The target is a MaoC-like domain-containing protein: MLLGKTHKLGRKLEEISVGEKLSLTERIEDRDLLLYLGLTNDANPLYIQHDYASQTVYKKPIVPSIMLTGIITTAVSKYLPGPGSYIMKQEINFLKPVYHYATIQFLFEVTEINNDDQTVTIYVEAFDEIEERVLLANVLVSPPQII

The starting design is a 67-residue minibinder: GRRRPIIMDFTGASPKSRAAAVAQAENADGNDGYLYDEETNILYIVDSDDGNEEEDRAALEEMKAAR

The predicted pose of the binder on its target:
């Protein structure tokens, strides 16, 4: 018989304020690419083949954009609002390619609380080591709720 | 890969939002995983999933001492 409450849920809508911010920094490592390829079968030569990538304007393989999105969704799932959150929509612009081993700073801000829809809007920007913006996003999230 | 703390800023957030954020951090992985600075309303969270809990905790104490 299992009765433990070993998991904790994130914050409800009424526990979140406009203007809350979250900052995190992530280094992009090659092992994550292998997991991405295994999960998706996305063997795009732009991600994995130096001979192809060297013939493009990118000059070497780039990080798949979806991997950057995973960092965003993980932050939503872990911290803002946290566990039990449902991402309803993401609108993301990838402004600059990201290369492996880059260190990327992600900045999140709660920009809207919608009580009618029971949603939170989070604006996201990410910056590389020379402080150039590599992406921006708006994420629409339904916070955890128990009926 | 050593990871810096996650930094959350609650300046201007409601007292209810601040209390809920602290409670969430407190319940996530025990007492060593967070530091809330009441003077700045900044919540520092360490991600112990990488197995470097003691190193991350030391980083938090250094950040607290620098204030």

The site centres on a target strand, G19 to E26, flanked by a loop around R11 to S17 and a patch around K78 to P81. The binder lays its first strand alongside the target's and its first helix against the loop. All structures and outcomes here are computed predictions, not laboratory measurements. Each mutant is built on the parent, the best design so far.

Q: Binder D9 pairs backbones with target K21, A20 rests on target R11 and E15, and I45 meets target Y79. Should D9A, A20I and I45T go forward?

A: No; predicted binding falls sharply, and no reliable pose emerges. Isoleucine may crowd the loop, or threonine may weaken hydrophobic packing.

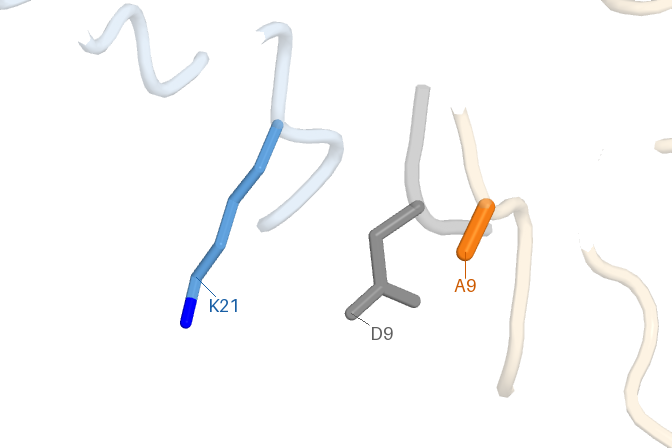
D9A beside target K21, with old side chains gray, new ones orange and target residues blue. The close-ups each come from a single predicted structure, whose polar contacts are dashed; some don't hold up in repeat predictions, and the text doesn't count them.

Q: Binder M8 touches target L22, Y79 and L80, A13 grazes target S17 and E20, and Q24 hydrogen-bonds to target P81's backbone. M8G, A13Y and Q24V: keep or toss?

A: Toss; modelled binding is far worse, with no dependable pose. Glycine could loosen the strand, and valine cannot make glutamine's side-chain bond.

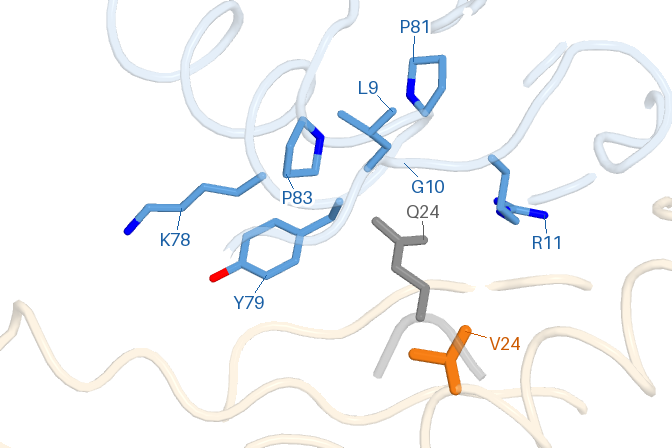
Q24V near target R11, Y79 and P81.

Q: Binder F10 leans on target R11 and E20, while G12 and D29 lack stable contacts. Which way do F10L, G12A and D29Q move predicted binding?

A: Upward, making this the parent. L10 keeps target E20, A12 reaches target G19, A13 settles against target E20, and binder S17 gains a backbone bond to target R11. A closer-fitting loop may outweigh the contacts that binder M8 and K16 lose.

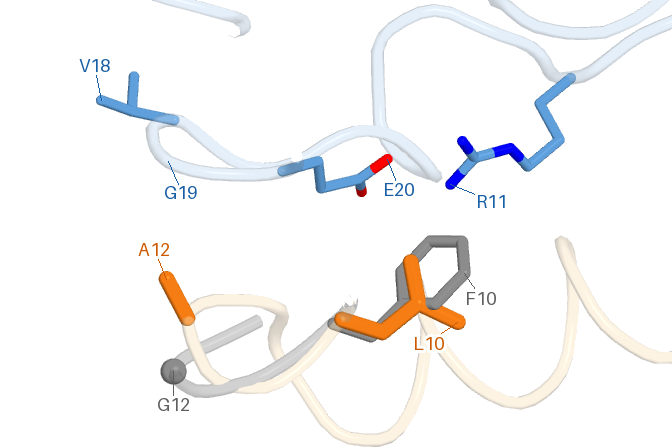
F10L and G12A beside target R11, G19 and E20.

Q: Binder A12, A13 and A21 touch target G19, E20 and R11 respectively, and D47 bonds with target K78 and Y79. Where does the A12I, A13M, A21D, D47L mutant land?

A: Far below the parent in the prediction, without a credible pose. Leucine cannot form the salt bridge to target K78, and the bulkier loop may not fit.

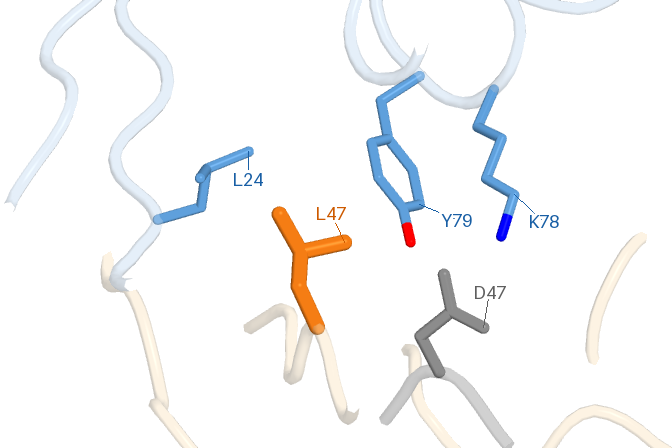
D47L near target L24, K78 and Y79.

Q: Neither binder Q29 nor R57 consistently touches the target. With only Q29D and R57Q changed, would predicted binding remain the same?

A: Yes, roughly, so the parent stays. D29 meets target K8, and Q24 adds a bond to target K78's backbone. This suggests that the earlier gain owes more to F10L and G12A than to D29Q.

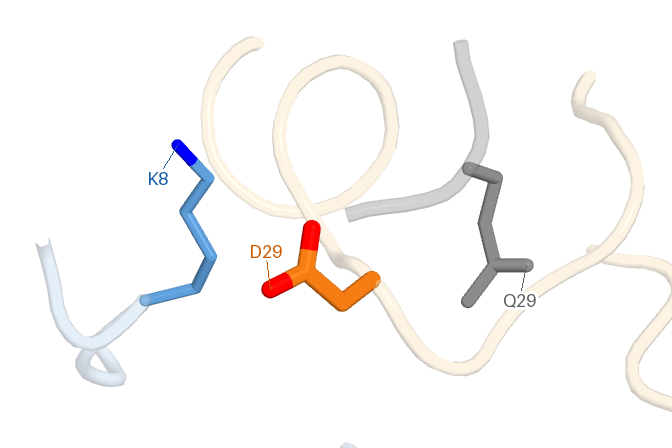
Q29D beside target K8.

Q: Binder I6 nestles against target L22 and Y79, L10 against target E20, and A12 against target G19. Does predicted binding rise after I6R, L10H and A12E?

A: No, it falls steeply, and the model cannot place the binder reliably. Putting charged arginine into a hydrophobic patch is one plausible cause.

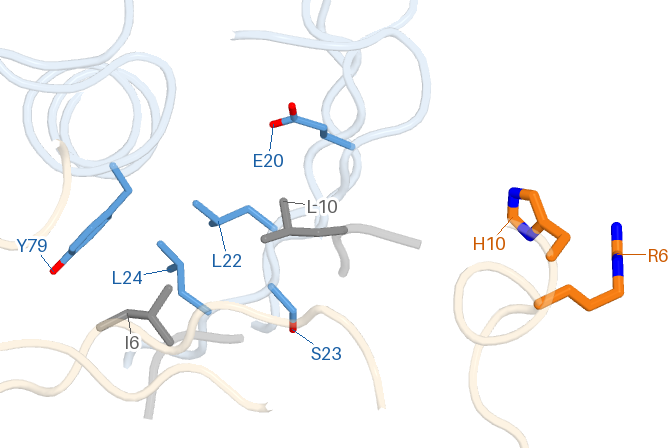
I6R and L10H near target E20, L22 and Y79.

Q: Binder R3 and D9 pair backbones with target T25 and K21, while M8 and A13 touch target L22 and E20. Should R3K, M8K, D9S and A13I be carried forward?

A: No; they seem to undermine modelled binding severely, leaving the pose uncertain. Burying a lysine beside target L22 may be costly.

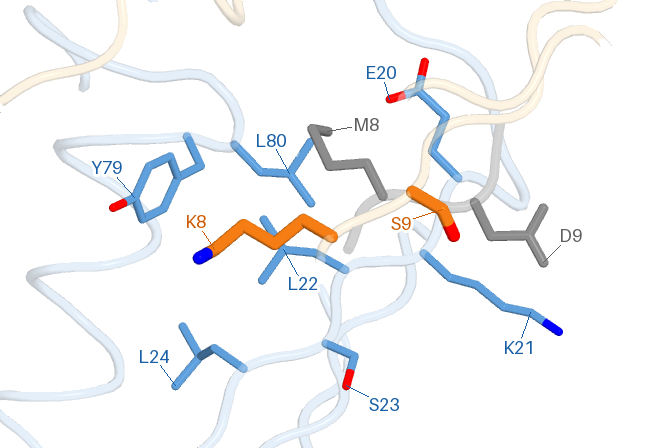
M8K and D9S near target K21, L22 and Y79.

Q: Binder G1 pairs backbones with target R27, A20 touches target R11 and E15, and R2 and D47 form salt bridges with target E26 and K78. G1Y, R2H, A20D and D47M: keep or toss?

A: Toss; predicted binding worsens. Y1 lies against target R27 and T103, but both salt bridges vanish, D20 sits near the like-charged target E15, and binder S17 releases target I16. Poorer charge matching probably contributes.

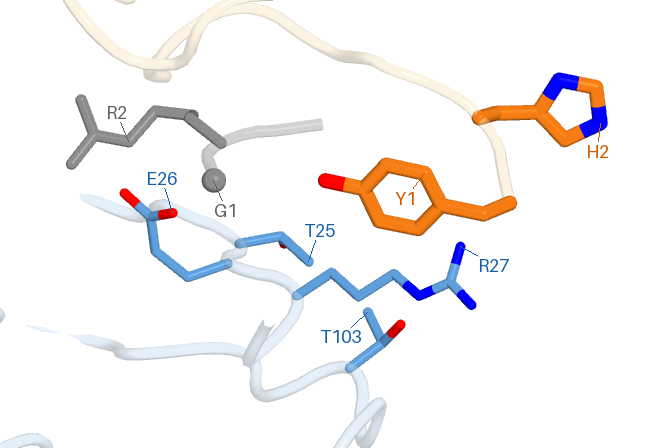
G1Y and R2H near target E26, R27 and T103.

Q: Binder R3 and D9 hold the target's backbone at T25 and K21, I6 touches target L22 and Y79, and M8 shares that leucine. In what direction do R3Q, I6S, M8W and D9H move computed binding?

A: Far downward. W8 spreads across the target from L22 to Y79, but the pose shifts: H9 now pairs with target S23, and T11 with target K21. The strand slips by two residues, perhaps because tryptophan takes the space that I6 vacates.

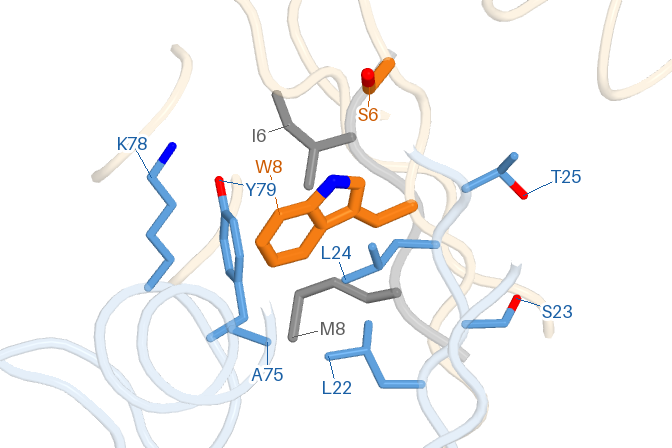
M8W and I6S near target L22, L24 and Y79.

Q: Binder R3 and I7 pair with target T25 and S23, A13 touches target E20, and D47 bonds with target K78 and Y79. Where do R3M, I7F, A13S and D47M leave the design?

A: Far below the parent in predicted binding. F7 keeps its pairing and S13 hydrogen-bonds to target E20, but M3 disengages and M47 offers only packing. The lost polar bonds probably outweigh the additions.

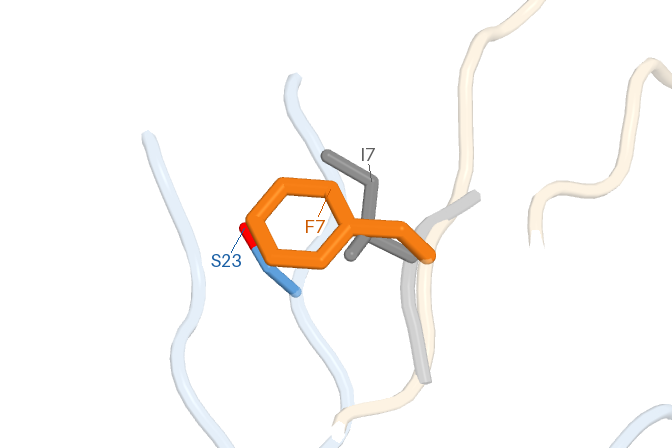
I7F beside target S23.

Q: Binder R2 forms a salt bridge with target E26, while A12 and A21 touch target G19 and R11. Would modelled binding hold steady with R2E, A12S and A21I?

A: No, it would drop greatly. S12 and I21 keep their partners, but E2 finds none, plausibly repelled by target E26. Binder L10 and S17 also lose their holds on target E20 and R11.

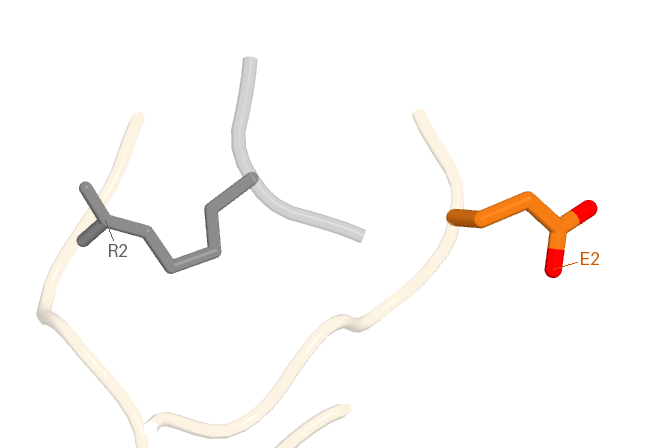
R2E on the binder, with no target residue close enough to draw.

Q: Binder P5 grazes target S23, A12 touches target G19, S17 hydrogen-bonds along the target loop, and Q24 bonds to target P81's backbone. Does predicted binding rise after P5A, A12G, S17A and Q24M?

A: Yes, and this becomes the parent. A5 and G12 only brush the target, A17 retains target R11 and I16, and M24 rests on target G10 and Y79. Binder R2 and R4 gain salt bridges to target D32 and E26, which may help even though R2 nears the positive target R31.

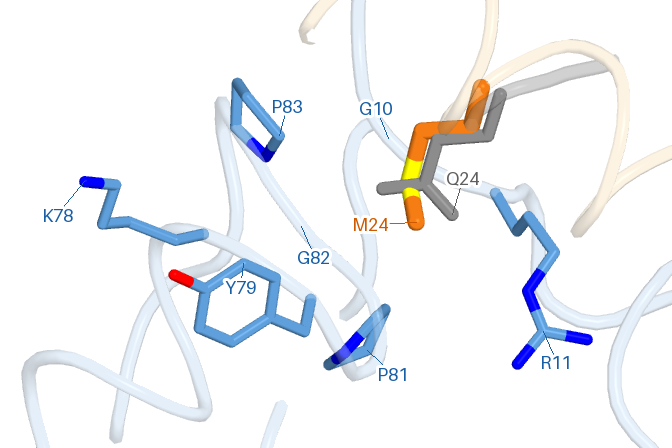
Q24M near target G10, Y79 and P81.

Q: Binder D9 pairs with target K21, A17 contacts target R11 and I16, N27 meets target K8, and I45 meets target Y79. Should D9K, A17L, N27D and I45V be adopted?

A: No; expected binding is much weaker, with no trustworthy pose. Leucine may be too large where alanine and serine both fit.

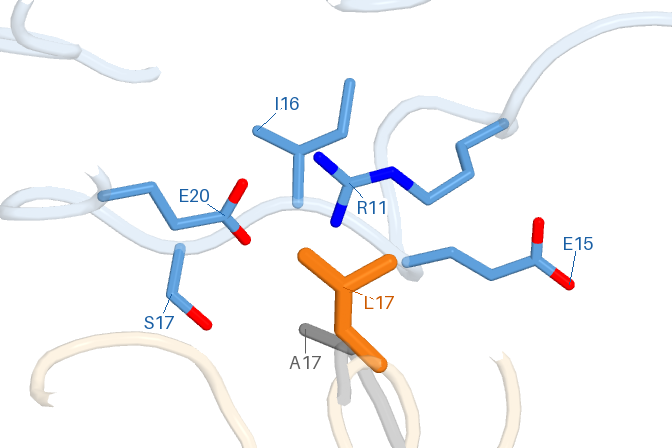
A17L near target R11, E15 and I16.

Q: Binder I6 sits on target L22 and Y79, A13 on target E20, and A21 on target R11. I6M, A13M and A21M: keep or toss?

A: Toss; computed binding worsens greatly, and the pose is unresolved. Long side chains replacing two alanines could hold the surfaces apart.

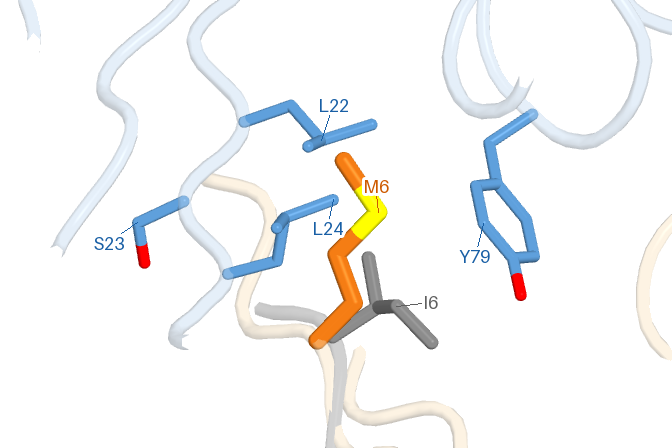
I6M near target L22, L24 and Y79.

Q: Binder R2 forms a salt bridge with target D32, and A20 lies against target R11 and E15. Which way do R2H and A20L push predicted binding?

A: Sharply downward, with no convincing pose. Mostly neutral histidine likely forfeits the bridge, and leucine may crowd the loop.

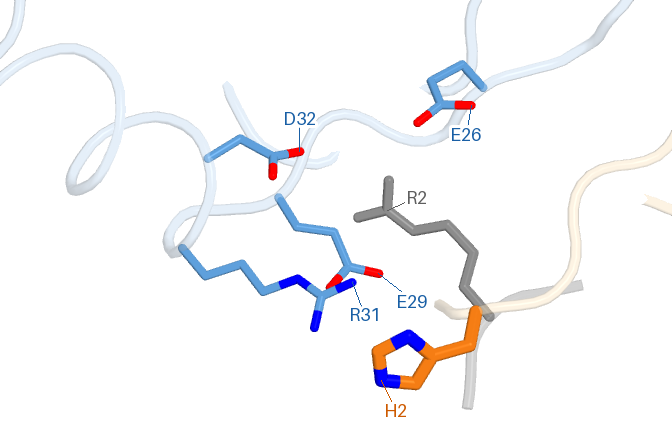
R2H near target E26, R31 and D32.

Q: Binder R2 bridges to target D32, I7 pairs with target S23, M24 touches target G10 and Y79, and N27 touches target K8. Where does the R2N, I7Q, M24I, N27Y mutant rank?

A: Far below the parent in the model. Losing arginine's charge may matter, but without a reliable pose, contacts cannot explain the result.

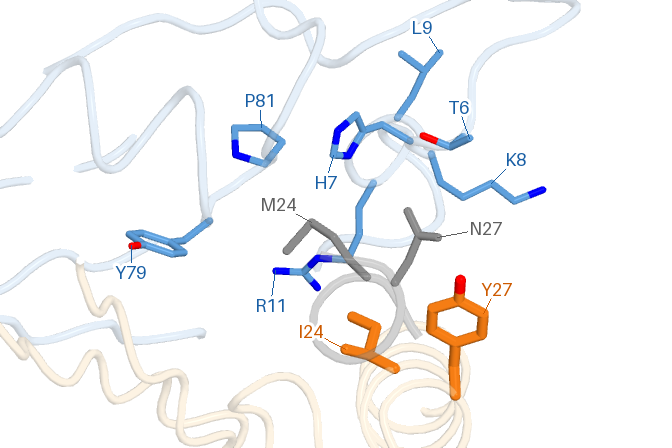
M24I and N27Y near target K8, Y79 and P81.

Q: Binder G12 skims target S17 and V18, and M24 rests on target G10 and Y79. If G12A and M24Q were the only differences, would predicted binding stay the same?

A: No, it would increase, so this becomes the parent. A12 regains target G19, Q24 bonds to the backbones of target K78 and P81, and A17 adds target E15. Both edits are reversions, suggesting that P5A, S17A or both drive the earlier gain.

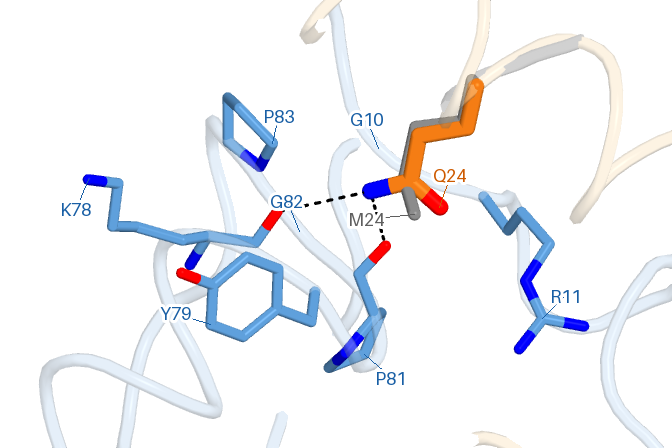
M24Q near target K78, Y79 and P81.

Q: Binder A12 and A13 touch target G19 and E20, and N27 bonds to target H7's backbone. Does modelled binding rise after A12M, A13K and N27T?

A: No, it falls heavily, leaving no clear pose. Lysine might suit the nearby glutamate's charge, but the loop probably lacks room for long side chains.

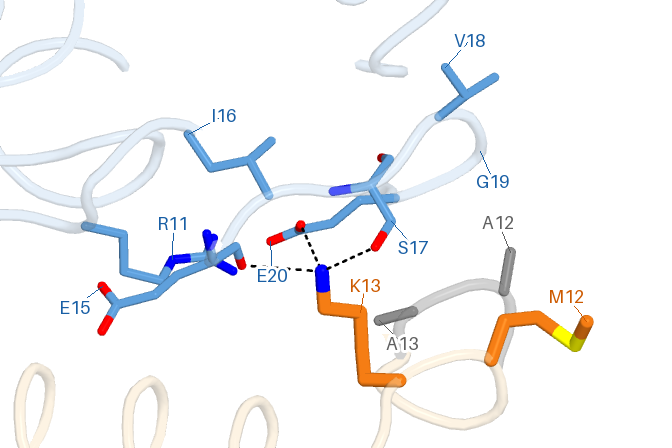
A13K and A12M near target S17, G19 and E20.

The best design carries P5A, F10L, G12A, S17A and D29Q, and is predicted to bind far better than the start, with a confidently modelled interface: GRRRAIIMDLTAASPKARAAAVAQAENAQGNDGYLYDEETNILYIVDSDDGNEEEDRAALEEMKAAR

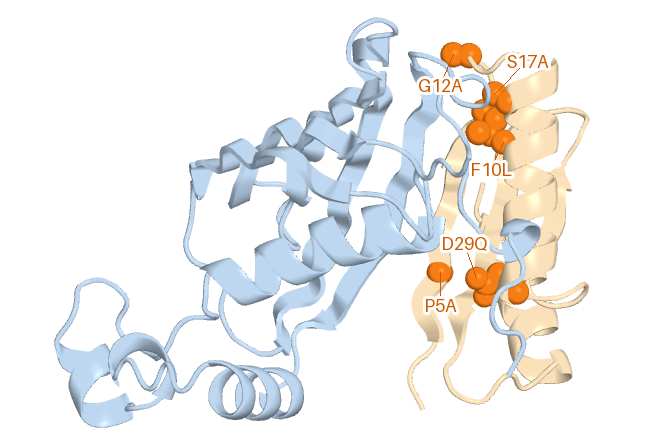
The final complex, with the target pale blue, the binder pale orange and side chains that differ from the start as orange spheres.

So what does this target want? Edits come in groups, so preferences at single positions are inferences. The predictions favor a strand held in register, with binder I7 and D9 pairing backbones with target S23 and K21. Beside them, medium-sized hydrophobic side chains at binder positions 6 and 8 cover target L22, and I6 also reaches target Y79.

Against the target's loop and the start of its strand, they favor leucine at binder position 10 and alanines at 12, 13, 17, 20 and 21, small enough to let the surfaces close. Polar side chains complete the rim: binder R2, R4 and D47 complement target D32, E26 and K78, while binder Q24 and N27 hydrogen-bond to the target's backbone. The predictions disfavor mutants that put bulk at those alanines, charge in the hydrophobic patch or an acid beside target E15, and those that remove the salt bridges.